The surface covered by this nanobody lay mostly on helices of its target, a DUF2267 domain-containing protein from Chloroflexota. It mixed acidic side chains with small hydrophobic patches and was bordered by the target's C-terminal tail. All structures and outcomes described here were model predictions, and none was checked by experiment.

Target sequence: MSRVIHVDNPGKRRNQARRSIAEILRFLGRKSQIDEEARDMAAMLVFLLHEIKGTIDESAAAWEKRGYWMKVERFVRDWEWIPELAANIDDVIRHQAWDLLPELLADLSPHFDDIQIKTMTRKPSDWRGAYHKLMTEPPAAVPH

Starting nanobody: EVQLVESGGGLVQAGGSLRLSCVASGISTFKYQNAWYRQPPGNERDWVATINRRFTIYADSVKGRFTVSRDNAKNTLYLQMNSLEPEDTATYYCWDRRTNIWGQGTLVTVSS

Backbone model:
Amino acid sequence: MSRVIHVDNPGKRRNQARRSIAEILRFLGRKSQIDEEARDMAAMLVFLLHEIKGTIDESAAAWEKRGYWMKVERFVRDWEWIPELAANIDDVIRHQAWDLLPELLADLSPHFDDIQIKTMTRKPSDWRGAYHKLMTEPPAAVPH
Amino acid sequence: EVQLVESGGGLVQAGGSLRLSCVASGISTFKYQNAWYRQPPGNERDWVATINRRFTIYADSVKGRFTVSRDNAKNTLYLQMNSLEPEDTATYYCWDRRTNIWGQGTLVTVSS
């Protein structure tokens, strides 16, 4: 077993992505219309959810390799909501069904209620270009 | 091995109706997004409709005429097509997002 500390372990990457989503939800909650920035933010939610799912898969694979089958089952089940919600938001964006976004954000928000935001740390550079990137790529398979 | 098989295509007069079916095997239940796409002769594959547990969305060109539905007990996705027009002529494909599997298509020809 290696004693090397992995700088970008999946747990850390997952926490960073979760923080980003929580802040984006706050920013989107202040928007009165779907402008260019709101489209970038919505698209960034999809990419961040996929990133979280990737970290879940990494953690599960490591435990599965070690034979921790029950731990893997419980862990994967706790995050099963991600692929469907990410896909639903992706559909709204790709097909310009923006009137459906608020209900999806409401579905998303409770999963991040544990995160306390005292000071915003994410900024426009964190989501700029995300809408364009999403619209130029085919929909990701689920699970990815 | 997951397979999707479309059926129900054929030749129909403008103004007519067809019901397409897409039967899934090798999966237990359609769970996430499912969609219908179509490829008109000599053209790219176009999105037609999407269904998930929350909503359905339709391309503007088919809105009001087509209805997507699914029956998870039968592992079947449906596309009811009414008021068909010659521009609806295409090979219709179903798609399952969870597996990223496409059917082989069913041809719909709408004559004037």

Residues are numbered sequentially along each chain, not by an antibody convention. At the start, the binder's CDR1 lay near target Pro83, Glu84 and Asn88. CDR2 reached the target's Glu84, Glu103 and Asp107 with arginines and covered Val92, Leu100 and Leu104 with a phenylalanine. CDR3 faced target Asp90, Asp91 and the tail, while framework Trp47 met target His95. Each candidate carried substitutions in the binder and was compared with the working design, the best sequence up to that point.

## Candidate 1: position 33 and position 98

Gln33Ser + Arg98Tyr was predicted to bind more strongly than the starting design. In CDR1, Gln33 had rested on target Ala87 and hydrogen-bonded to Asn88. The shorter serine bonded to Asp91 instead, a natural pairing of hydroxyl and carboxylate, and binder Thr50 also settled against Asp91. In CDR3, Arg98 had only grazed target Val142, and the tyrosine found no lasting partner. The new contacts around Asp91 may have helped, but neither substitution was tested alone. Both entered the working design.

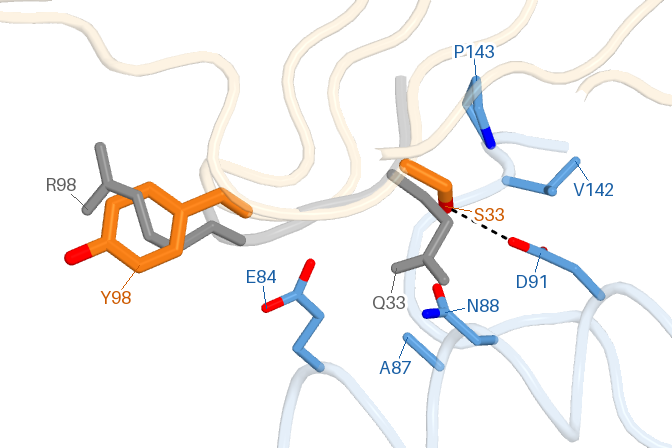
Gln33Ser + Arg98Tyr near target Ala87, Asn88, Asp91 and Val142, with old side chains in gray, new ones in orange and target residues in blue. Each close-up shows one of several predicted models, with close polar atoms joined by dashes; a bond that most other predictions lack is treated as absent in the text.

## Candidate 2: position 33

Given Ser33Gly, the nanobody was expected to bind about as well as the working design. Glycine gave up the hydrogen bond to target Asp91, while binder Phe55 came into contact with that aspartate. The bond was therefore either worth little or offset by the adjustment. Ser33 stayed.

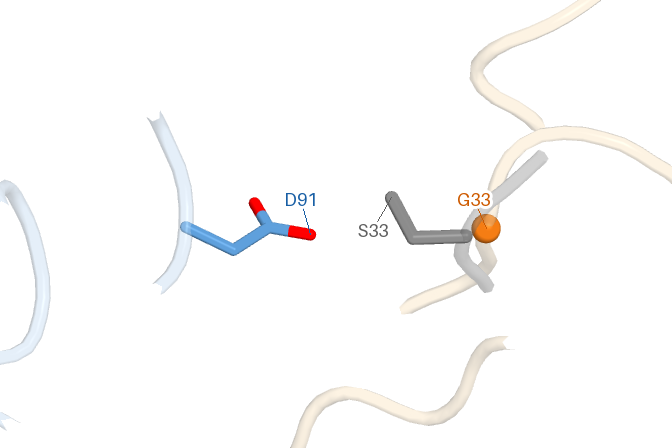
Ser33Gly beside target Asp91.

## Candidate 3: position 100

Asn100Lys brought no clear change in computed affinity. This CDR3 asparagine had leaned on Ala141 in the target's tail. The lysine made no persistent contact, although binder Trp102 now touched Ala140. One small contact with the tail seemed to have replaced another, and the substitution was set aside.

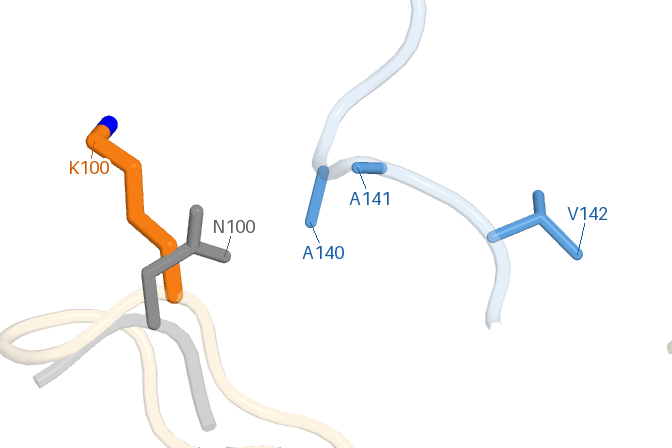
Asn100Lys beside target Ala140, Ala141 and Val142.

## Candidate 4: position 54

Arg54Lys and the working design were equivalent in predicted binding. Like the CDR2 arginine, lysine formed salt bridges with target Glu103 and Asp107, and it also lay against Glu103. Either long, positive side chain evidently suited this acidic patch. Arg54 was retained.

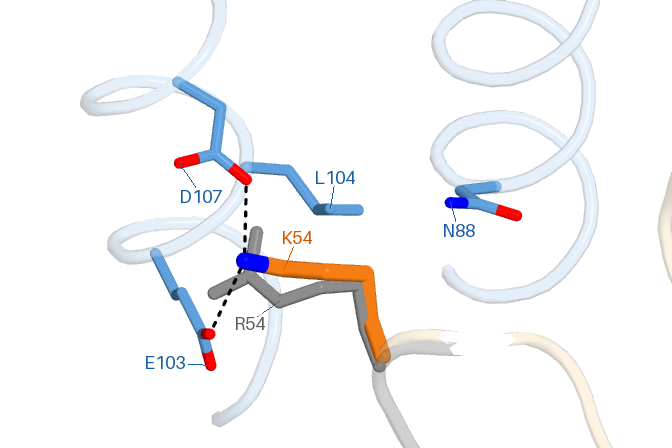
Arg54Lys with target Glu103, Leu104 and Asp107.

## Candidate 5: position 32 and position 55

With Tyr32Asn + Phe55Ala, the nanobody was expected to fall far short of the working design. Tyr32 had covered target Pro83 and Glu84, whereas asparagine reached only Glu84. Phe55 had spanned target Asn88, Val92, Leu100 and Leu104, of which alanine kept only Leu100.

Nearby binder residues shifted too. Asn52 switched its hydrogen bond from target Asn88 to Asp91, Ile57 met Val92, and Arg54 touched Leu104 but lost its salt bridge to Glu103. Removing both rings plausibly left too much surface uncovered, though the cost could not be assigned to either. The pair was discarded.

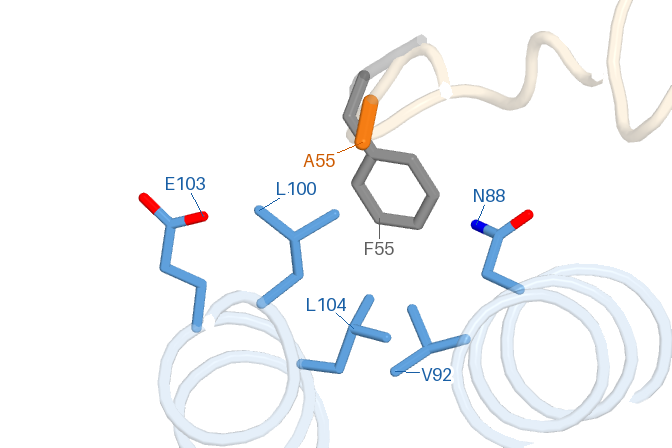
Phe55Ala with target Asn88, Val92, Leu100 and Leu104.

## Candidate 6: position 97

Arg97Tyr produced a gain in modelled affinity. The CDR3 arginine had touched target Ala87 and formed salt bridges with Asp90 and Asp91. Tyrosine hydrogen-bonded to His50 and Asp90 while nestling among those residues, Ala87 and Pro139. Elsewhere, binder Lys31 gained a salt bridge to target Glu80, Asn52 bonded to Asp91, and Arg54 reached Leu104.

Exposed salt bridges compete with water and often contribute less than their charges suggest. A ring that filled the site and still offered a polar group was probably the better fit. Tyr97 joined the working design.

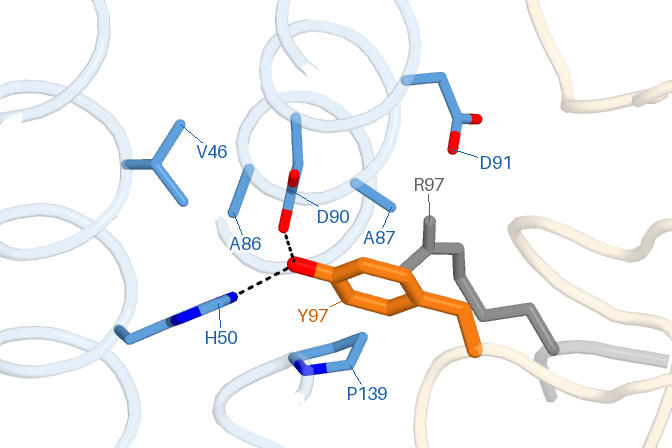
Arg97Tyr among target His50, Ala87, Asp90, Asp91 and Pro139.

## Candidate 7: position 57

Ile57Met was on a par with the working design in predicted binding. The CDR2 isoleucine had touched target Asp91, His95 and Ala97. Methionine lost Ala97 but kept the others, and binder Tyr98 picked up a contact with target His50. Either nonpolar chain seemed adequate, and Ile57 remained.

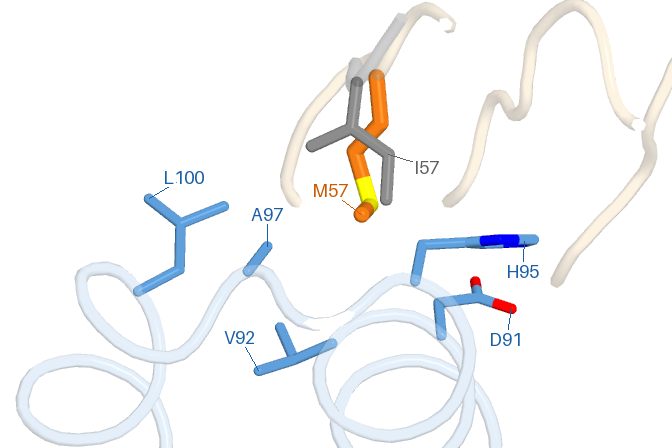
Ile57Met with target Asp91, His95 and Ala97.

## Candidate 8: position 55

Given Phe55Ser, the nanobody was expected to match the working design. Serine abandoned the ring's hydrophobic patch, merely brushing target Leu100. Binder Ile57 moved from target His95 to Leu100, and Asn52 lost its bond to Asn88. Ile57 may have compensated in part, but the contacts did not fully explain the tolerance. The result also cautioned against blaming candidate 5 on the loss of Phe55 alone. Phenylalanine was kept.

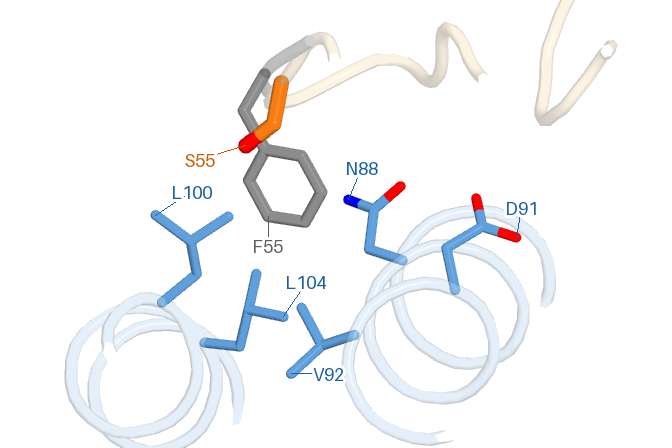
Phe55Ser with target Val92, Leu100 and Leu104.

## Candidate 9: position 54 and position 98

Arg54Trp + Tyr98Phe led to a loss in computed affinity. Tryptophan spread over target Glu84, Leu85, Asn88, Leu104 and Asp107 and hydrogen-bonded to Asp107, but the arginine's salt bridges were gone. In the working design, Tyr98 now lay on target Pro83 and Ala87 and bonded to the Pro83 backbone. Phenylalanine, lacking the hydroxyl, only rested on His50 and Pro83.

Binder Trp95 and Tyr97 also let go of target Pro139. Wider coverage at position 54 apparently did not offset the combined losses, and neither substitution was adopted.

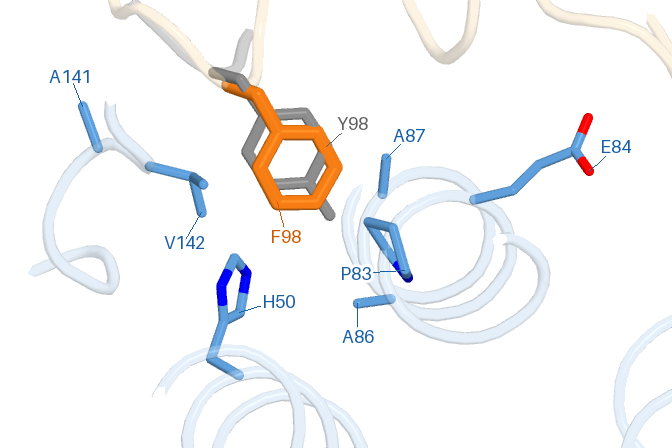
Tyr98Phe with target His50, Pro83 and Ala87.

## Candidate 10: position 54 and position 95

Arg54Tyr + Trp95Ile was predicted to bind far more weakly than the working design. It removed the charge facing target Glu103 and Asp107 along with the CDR3 ring touching Pro139. The model could not place this nanobody reliably, so no new contacts could be read. Trp95 might also have supported the shape of CDR3, but that was conjecture. The working design stood.

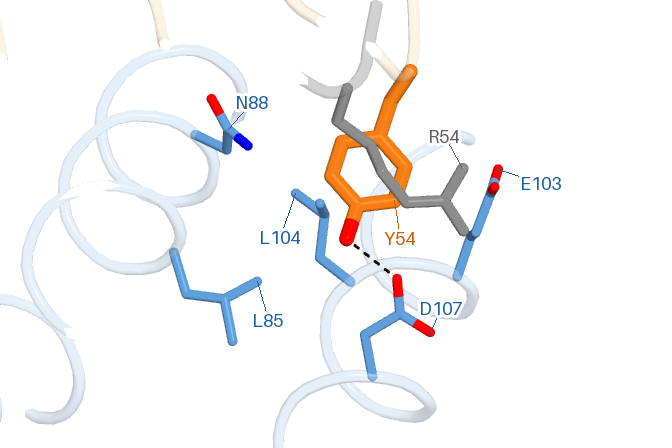
Arg54Tyr with target Glu103, Leu104 and Asp107.

## Candidate 11: position 33 and position 99

With Ser33Gly + Thr99Arg, binding was expected to drop far below that of the working design. Glycine again lost the bond to target Asp91, while neither threonine nor arginine at CDR3 position 99 held a steady contact. Binder Arg45, Tyr93 and Trp102 gained contacts with the target's tail, as Arg54 lost Glu103 and Ile57 lost Asp91.

Ser33Gly alone had been neutral, which cast suspicion on Arg99 or the combination. However, that test preceded Tyr97, so the serine might have become more important since. Both substitutions were dropped.

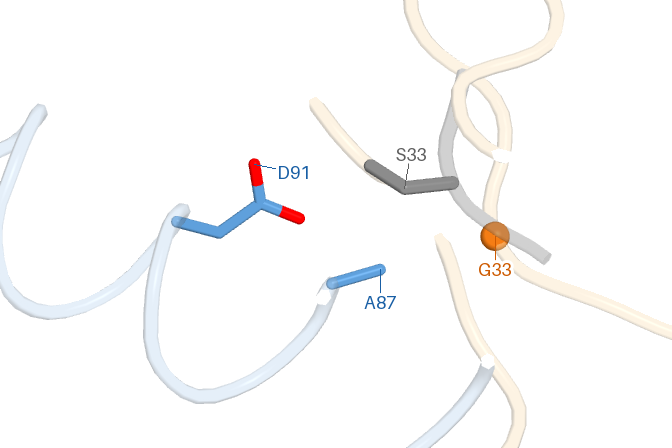
Ser33Gly with target Ala87 and Asp91.

## Candidate 12: position 32

Tyr32Phe left modelled affinity essentially unchanged. Phenylalanine preserved the contacts with target Pro83 and Glu84 and also reached Glu80. The ring, which can lie flat against proline, appeared sufficient without its hydroxyl. Tyr32 stayed.

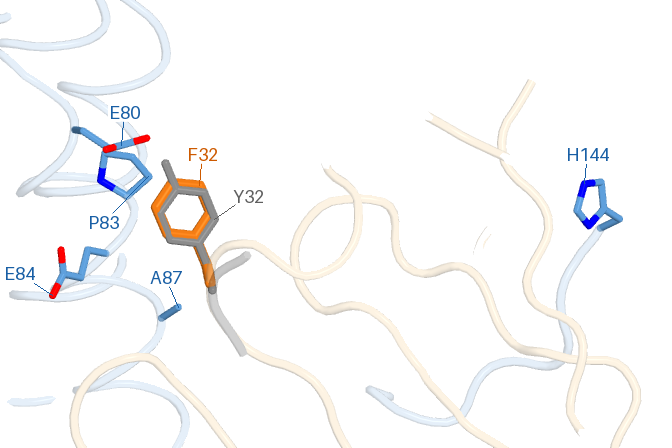
Tyr32Phe with target Glu80, Pro83 and Glu84.

## Candidate 13: position 53 and position 97

Arg53Glu + Tyr97His was much weaker than the working design in predicted binding. Glutamate still touched target Glu84, but like charges now met where the CDR2 arginine had formed a salt bridge. Histidine kept only Ala87, losing the tyrosine's contacts with target His50, Asp90 and Pro139. Binder Lys31 also parted from target Glu80, and Arg54 fitted less closely. Charge repulsion and an underfilled site were both plausible causes, and the pair was rejected.

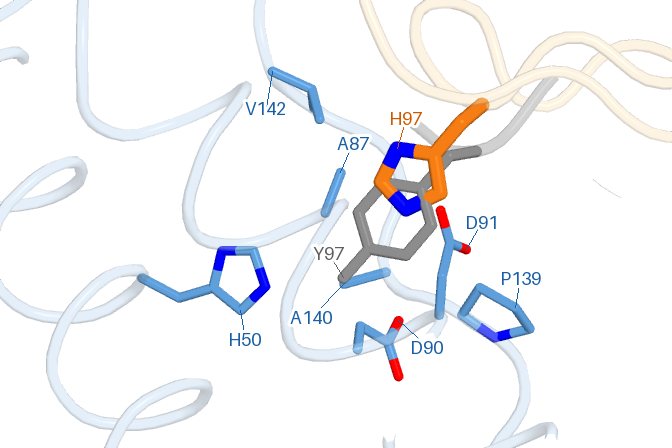
Tyr97His with target His50, Ala87, Asp90 and Pro139.

## Candidate 14: position 53 and position 97

Given Arg53Lys + Tyr97Phe, the nanobody was expected to trail the working design. Lysine preserved the salt bridge to target Glu84 but not the arginine's close fit. Phenylalanine still lay against target His50, Ala87 and Asp90, yet lost the hydrogen bonds and the Pro139 contact. Neighboring Tyr98 lost its hold on the Pro83 backbone and on Ala87. This suggested a role for the Tyr97 hydroxyl, although the lysine could have contributed. Neither was carried forward.

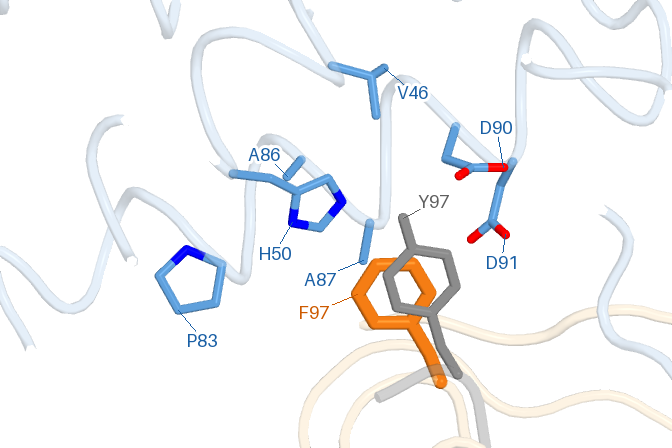
Tyr97Phe with target His50, Ala87 and Asp90.

## Candidate 15: position 32 and position 54

Tyr32Trp + Arg54Thr made no clear difference to computed affinity. Tryptophan covered target Glu80 as well as Pro83 and Glu84. Threonine gave up the salt bridges to Glu103 and Asp107 and hydrogen-bonded to Asn88, while binder Phe55 gained Asp91. A positive charge at position 54 was thus dispensable in this pairing, perhaps because the larger ring compensated. The working design was unchanged.

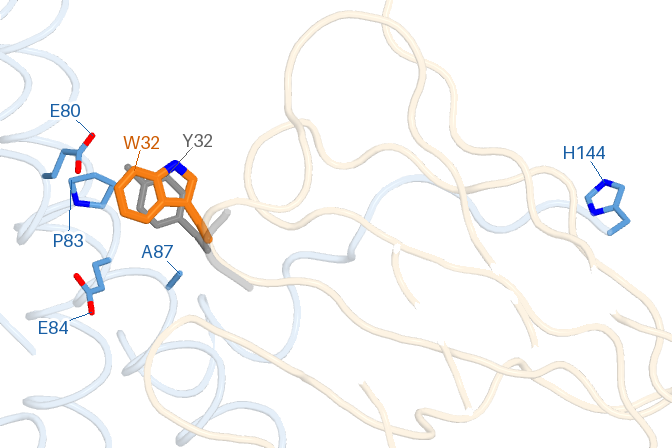
Tyr32Trp with target Glu80, Pro83 and Glu84.

## What the predictions favored

The best design was candidate 6, carrying Gln33Ser + Arg97Tyr + Arg98Tyr. It was predicted to bind far better than the starting nanobody, and its interface was modelled with confidence.

Final nanobody: EVQLVESGGGLVQAGGSLRLSCVASGISTFKYSNAWYRQPPGNERDWVATINRRFTIYADSVKGRFTVSRDNAKNTLYLQMNSLEPEDTATYYCWDYYTNIWGQGTLVTVSS

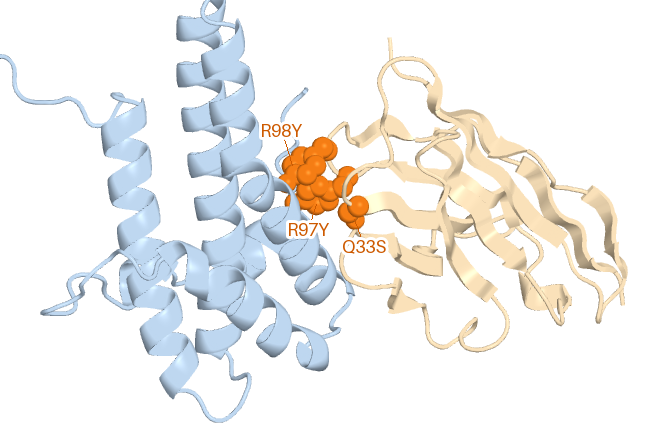
The whole final complex, with the target in pale blue, the binder in pale orange and the side chains that differ from the start as orange spheres.

The predictions most clearly favored tyrosine at binder position 97, offering both a ring and a hydroxyl to the site formed by target His50, Ala87, Asp90 and Pro139. Ser33 beside target Asp91 and Tyr98 over Pro83 were favored as a pair. Any aromatic ring tried at position 32 was tolerated against Pro83 and Glu84, and Arg53 complemented Glu84. Binder Trp47 and Asn52 held the target's His95 and Asn88 in the final model but were never varied.

The rest of CDR2 allowed more freedom. Position 54 accepted arginine or lysine, or threonine alongside Trp32. Position 55 tolerated serine, and position 57 took either isoleucine or methionine.

The changes to avoid all came from paired substitutions, so each warning remained tentative. The predictions disfavored shrinking positions 32 and 55 together, placing an acid opposite target Glu84, and replacing Tyr97 with histidine or phenylalanine. They also disfavored Thr99Arg with Ser33Gly, and an aromatic residue at position 54 combined with the loss of Trp95 or the Tyr98 hydroxyl.